Designing a nanobody against a Bacteroidota NlpC/P60 domain-containing protein

This site on an NlpC/P60 domain-containing protein from Bacteroidota posed a problem of mixed chemistry. Aromatic and aliphatic side chains lay among charged residues and accessible backbone groups, so a nanobody had to cover nonpolar surface while accommodating polar atoms that would otherwise pair with water. All structures and binding effects described here were computed, and none was measured.

Target sequence: MLESGITKISLLPVRSEPRQQAELVTQLLFGEMYTIHEKQGEWLRIVTHSDQYSGFINVSQHSPLDARTARDLENSDKSVVLDLVHSITENDRKFPVSIGSILYHFDGVTARIGKDKYHFSGKTIPSGQGFGQPDMIIKLAMKLLHAPYLWGGRGPFGIDCSGFVQLVYRCAGVELPRDAWQQAATGKTLHFIHEARAGDLAFFSNEEGRIIHVGMLMGDGTIIHASGMVRIDTIDHYGIFRKDIRKYSHQLRIIKRIL

Starting nanobody: QVQLVESGGGSVQAGGSLRLSCAASGTISNIVFMGWFRQAPGKEREGVAALQLIFGDPYYADSVKGRFTVSLDNAKNTVYLQMNSLKPEDTALYYCAAMEAGTSKPLSKYLYDYWGQGTQVTVSA

Folding the sequences together gives this model.
Amino acid sequence: MLESGITKISLLPVRSEPRQQAELVTQLLFGEMYTIHEKQGEWLRIVTHSDQYSGFINVSQHSPLDARTARDLENSDKSVVLDLVHSITENDRKFPVSIGSILYHFDGVTARIGKDKYHFSGKTIPSGQGFGQPDMIIKLAMKLLHAPYLWGGRGPFGIDCSGFVQLVYRCAGVELPRDAWQQAATGKTLHFIHEARAGDLAFFSNEEGRIIHVGMLMGDGTIIHASGMVRIDTIDHYGIFRKDIRKYSHQLRIIKRIL
Amino acid sequence: QVQLVESGGGSVQAGGSLRLSCAASGTISNIVFMGWFRQAPGKEREGVAALQLIFGDPYYADSVKGRFTVSLDNAKNTVYLQMNSLKPEDTALYYCAAMEAGTSKPLSKYLYDYWGQGTQVTVSA
């Protein structure tokens, strides 16, 4: 029987190896659940529930979740935090949560994880609502404009290309996989850039043809994507053109429609 | 349950070639990566090559880039490691491994769920 956990801190680093110096591979947001597969000293090898991603967390940041509560939460209605950052309070412990965090059993004032109650006064949307509206997905993406790039990041203070798309889509009601190449395996393929509309995803390859980057099309010949920071650049059938350096920065490989 | 069986190991002179095979069986539909690892005497097991099974994208350790090629035969559920221009430093027990979860570090031994028994490769000077 495998034990479960849930993220009860703002952001839980997940690393490639059981060491503090190991590379960050992803981050878990408040309310995201995981299964423990192995214990190695002060480290737990986990698999995340929402995107099936493997890595190591430090035991000091682990919050155990019993099987009954885990089933209750998996089967409950969920609310997604829409604020870039907002405070949440458990008893006297006040801490930030960020866009894309998950609240369970939320009634507009209080959320619950088992017996623990969390007071939240920020903006939310019920999970699975909001998709299919171009204006909404643009607004969600624009909340993260200028966020700095961080490999493995999933928050407004550090986010990577696929993490950005993943968060925007979660807020729009769709759960996407963690990595760009996984995301590129979903949805309907578009053959021409001019067929794209706001919310469609464009994927970019390296010289070896491997998908290494993703961004969201804005429907006006531009793309919003995390590259150095979340930024808006020109896109055409060749790829992303950086006007500031007068060069193509990414070579277009495939366009997908999820919504 | 996934089972992995390596084959194709053996002895070869430096500069030679070998092709390793890893046949996968069992409940393999959820496998995301298959990888090759090696362990030389007195050393830790290290990642050599991996293949992402959806798009077939390969990953290589720097020490083998340009010399080794990983590939998949979907019909046989078999991953190959073509090893060219072999050096004595490539002498090791080579393991096949598979994982069902995603990762940005497919050469990390710590993330793999299933392991084969290994096949010996010996490269003489």

Residues are numbered sequentially along each chain, without an antibody numbering scheme. In the starting model, the binder's CDR1 and CDR2 gathered around target W181, and CDR2 also reached target R210. CDR3 hydrogen-bonded to the target strand at Q52, Y53 and S54 and formed salt bridges with target E23 and R45. Each mutant was made from, and compared with, the best design so far, called the reference.

1. S104P in CDR3 was predicted to leave binding about the same. Binder S104 had hydrogen-bonded through its backbone to target Y53 and rested against target W151. Proline, which has no backbone NH, lost that bond but packed against target V25, Y53 and W151. The added nonpolar contact may have offset the loss. The starting design remained the reference.

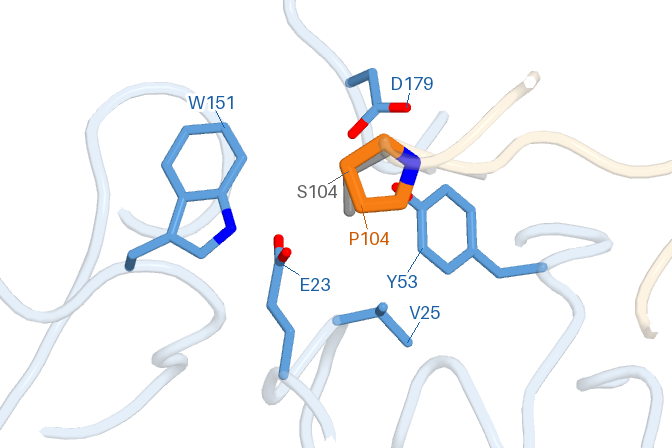
S104P beside target E23, V25, Y53, W151 and D179, with the old side chain in gray, the new one in orange and target residues in blue. In every panel, a dashed line is a polar contact in that particular model; some don't hold up in repeat predictions, and the text doesn't count them.

2. Y110L, also in CDR3, made no appreciable difference to predicted binding and was not kept. The binder's tyrosine had lain against target E17, P18 and F56, whereas leucine reached only P18 and F56. This suggested that an aliphatic side chain could serve that hydrophobic patch, and that the E17 contact added little.

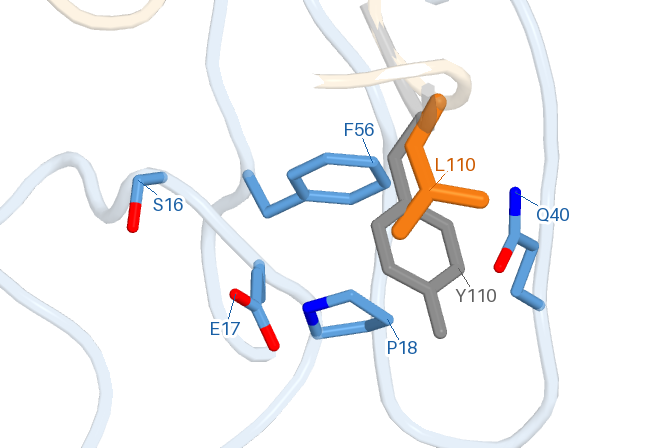
Y110L with target S16, E17, P18, Q40 and F56.

3. With Y110F, predicted binding was essentially unchanged, and the reference kept its tyrosine. Phenylalanine preserved the contacts with target E17, P18 and F56. Since the two side chains differ only by a hydroxyl, that group appeared dispensable here.

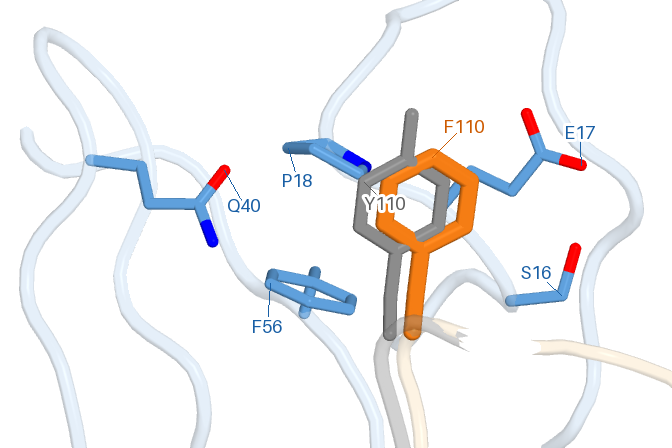
Y110F shown alongside target E17, P18 and F56.

4. G102I in CDR3 was predicted to impair binding and was dropped. Binder G102 had made backbone-to-backbone hydrogen bonds with target Q52 and S54. The mutant could not be placed reliably on the target, so its contacts were unknown. A bulky, beta-branched residue plausibly fitted poorly where the two backbones approached so closely.

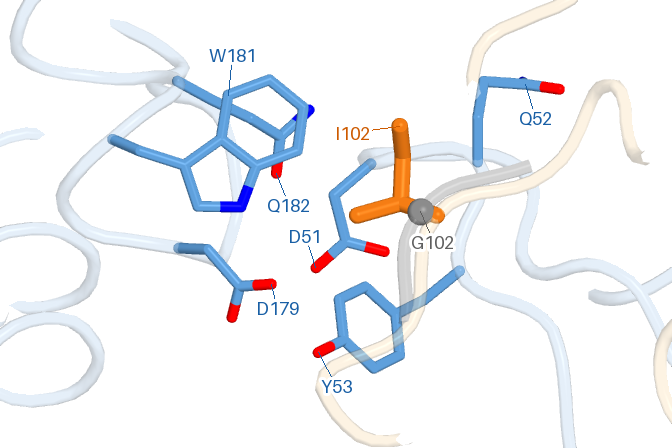
G102I with target D51, Q52, Y53, D179, W181 and Q182.

5. F55K in CDR2 was predicted to impair binding severely, so phenylalanine stayed. Its ring had covered a hydrophobic patch formed by target W181, A184, A185 and I211. No trustworthy bound arrangement emerged for the mutant. Lysine probably gave up the ring's broad packing while bringing a charge to a surface that could not compensate for its desolvation.

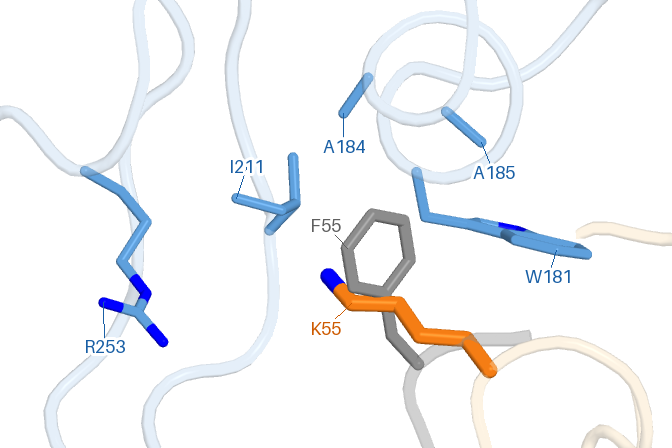
F55K among target W181, A184, A185, I211 and R253.

6. K105A in CDR3 was predicted to improve binding, and this mutant became the reference. Binder K105 had packed against target S16 and E23 and formed a salt bridge with E23. Alanine only grazed target S16, E23 and V25, but neighbouring binder S104 gained a hydrogen bond to E23. Removing the long, flexible lysine may have let serine engage the same carboxylate at a lower cost in ordering and desolvation.

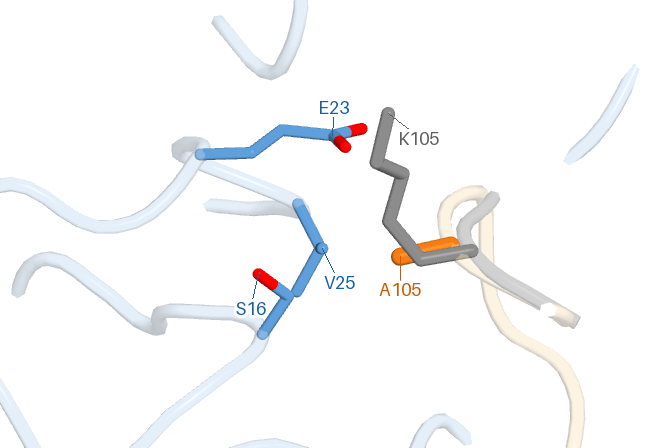
K105A next to target S16, E23 and V25.

7. Y110P impaired predicted binding relative to the new reference and was discarded. Proline still touched target P18 and F56 but lost E17. Leucine had shown the same pattern without a penalty, so the contacts alone did not explain the result. Proline's restricted backbone may have strained CDR3.

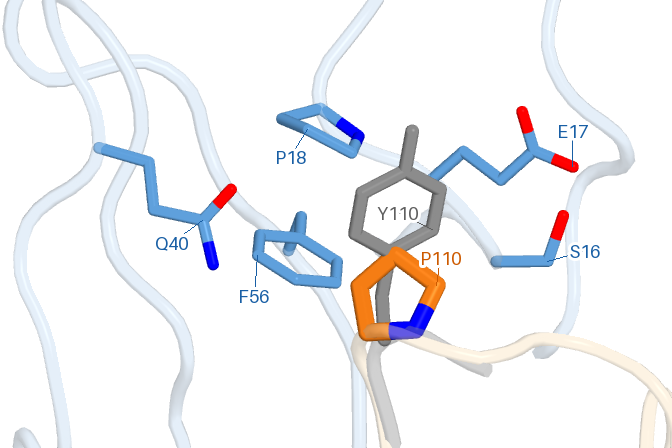
Y110P in the vicinity of target E17, P18 and F56.

8. For T103N in CDR3, the prediction was impaired binding, and threonine was retained. Binder T103 had only brushed target V25, Y53, S54 and D179. Asparagine packed against Y53 and hydrogen-bonded to the backbone of S54, but binder S104 lost its contact with target W151. The new interactions may have come at the price of shifting the loop.

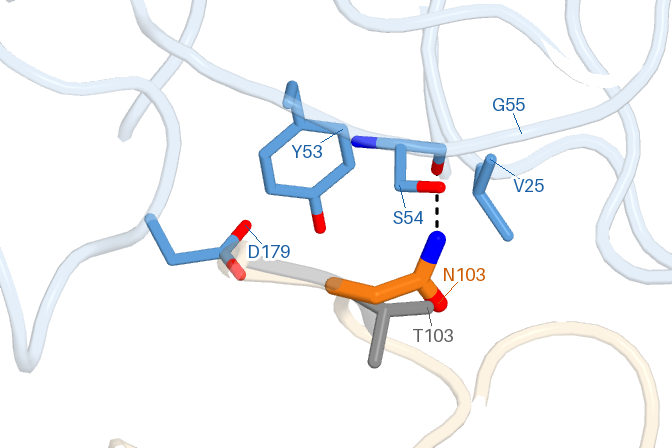
T103N with target V25, Y53, S54, G55 and D179.

9. G102T was predicted to impair binding and was not carried forward. Threonine kept glycine's backbone hydrogen bonds to target Q52 and S54 and added packing against target Y53 and Q182, so no lost contact accounted for the outcome. As with isoleucine, the loop may have needed glycine's small size or conformational freedom.

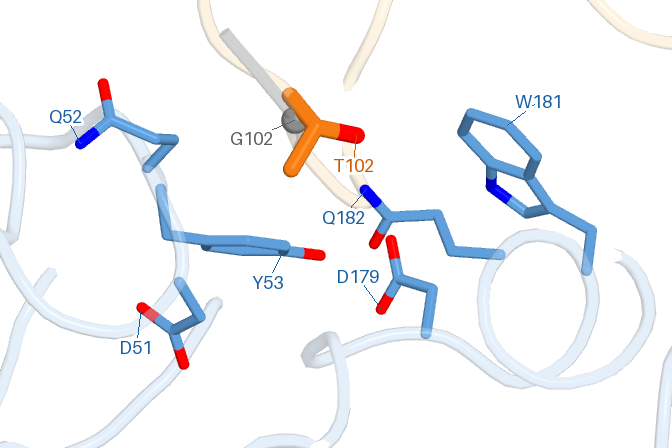
G102T alongside target Q52, Y53, W181 and Q182.

10. T103L produced a large predicted impairment of binding, leaving the reference unchanged. Leucine made only marginal contact with target Y53, S54 and D179. Elsewhere, binder F55 lost its packing against target W181, binder S104 lost target W151, and binder S108 lost its hydrogen bond to the backbone of target S16. Together with T103N, this suggested that threonine helped hold the binding loops in position despite touching the target so lightly.

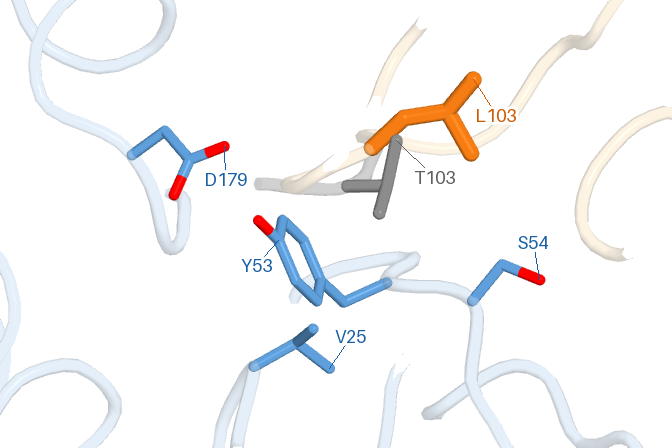
T103L near target V25, Y53, S54 and D179.

11. D113K in CDR3 was predicted to impair binding and was set aside. Binder D113 had formed a salt bridge with target R45, whereas lysine found no lasting partner on the target. Placing a positive charge near the arginine may have introduced repulsion.

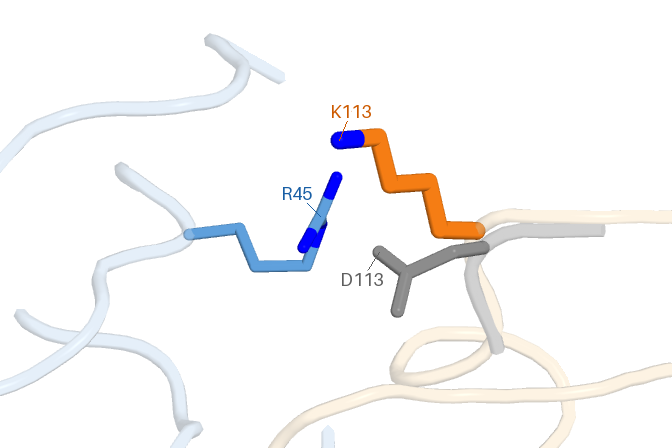
D113K and target R45.

12. D113P improved predicted binding and joined K105A in the reference. Proline gave up the salt bridge and made only glancing contact with target R45, so direct contacts did not explain the gain. It may have steadied CDR3 in a suitable conformation. The result also implied that lysine's penalty arose from something beyond the missing salt bridge, perhaps its charge.

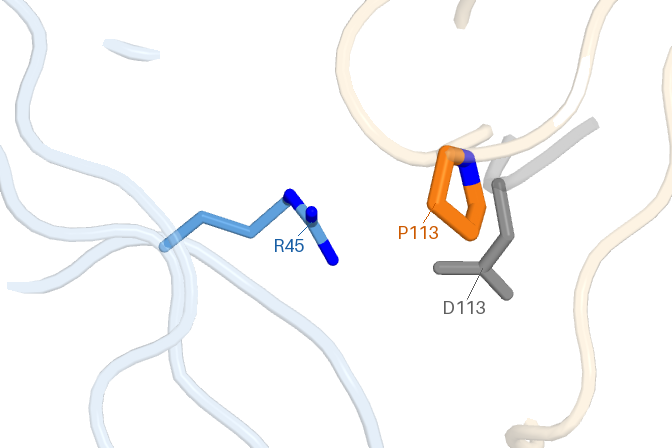
D113P shown with target R45.

13. I54K in CDR2 was predicted to improve binding and was added to the reference. Both isoleucine and lysine packed against target W181, leaving the cause uncertain. Lysine can lay its methylene groups along an indole ring while keeping its charged tip in water or making a cation–π interaction. Either could have helped, though neither was established.

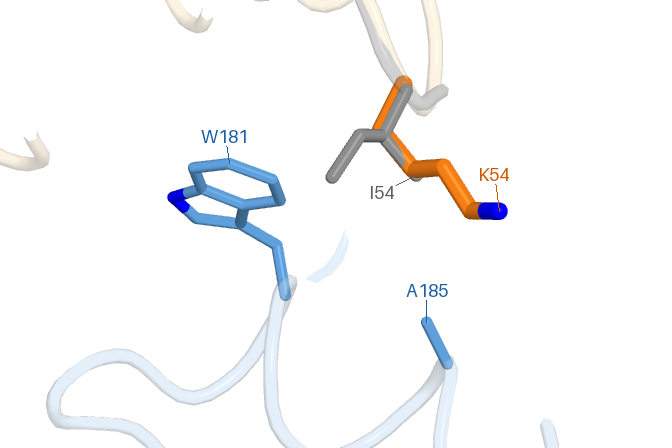
I54K beside target W181 and A185.

14. With G102Q, binding was predicted to be impaired, and glycine stayed. Glutamine preserved the backbone bonds to target Q52 and S54, packed against target Q52, Y53 and Q182, and hydrogen-bonded to Q182. However, binder V32 and K54 lost contact with target W181, and binder S104 lost its hydrogen bond to target E23. Making room for the side chain apparently disturbed other parts of the interface.

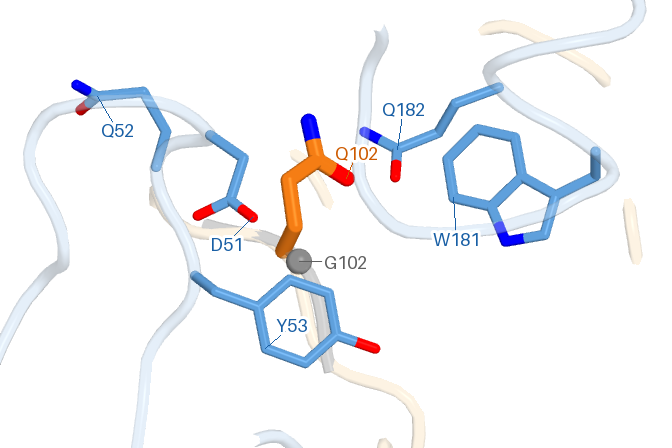
G102Q with target D51, Q52, Y53, W181 and Q182.

The best design overall was I54K/K105A/D113P. It was predicted to bind far better than the starting nanobody, and its interface was modelled with confidence.

Final nanobody: QVQLVESGGGSVQAGGSLRLSCAASGTISNIVFMGWFRQAPGKEREGVAALQLKFGDPYYADSVKGRFTVSLDNAKNTVYLQMNSLKPEDTALYYCAAMEAGTSAPLSKYLYPYWGQGTQVTVSA

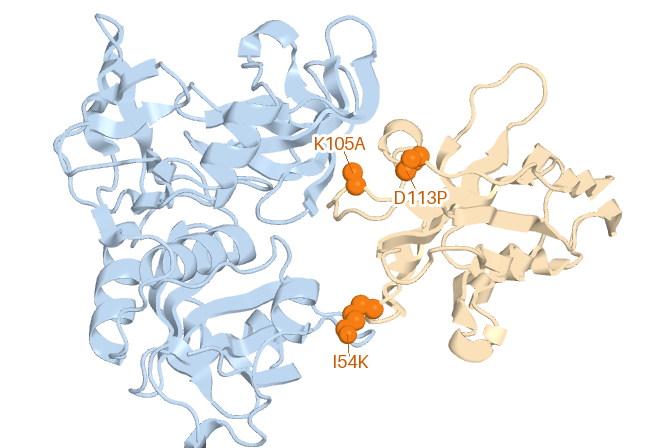
The whole final complex, with the target in pale blue, the binder in pale orange and the side chains of I54K/K105A/D113P as orange spheres.

For this target, the predictions favored surrounding target W181 with binder V32, F33, Q52, K54 and F55, while binder D57 lay against target R210. Lysine suited binder position 54, but position 55 fared much better with a hydrophobic ring, which also covered target A185 and I211.

In CDR3, they favored glycine at 102 for backbone pairing with the target strand, flanked by A101 against target V47 and S54 and by threonine at 103. Binder S104 and S108 supplied hydrogen bonds, while Y110 and L111 covered target F56, with phenylalanine or leucine also tolerated at 110. A small alanine at binder 105 and a rigid proline at 113 were preferred to the original salt-bridging residues.

The binder changes to avoid, according to the predictions, were larger residues at 102, asparagine or leucine at 103, lysine at 55 or 113, and proline at 110. Extra local contacts did not improve predicted binding when the surrounding interface lost its fit.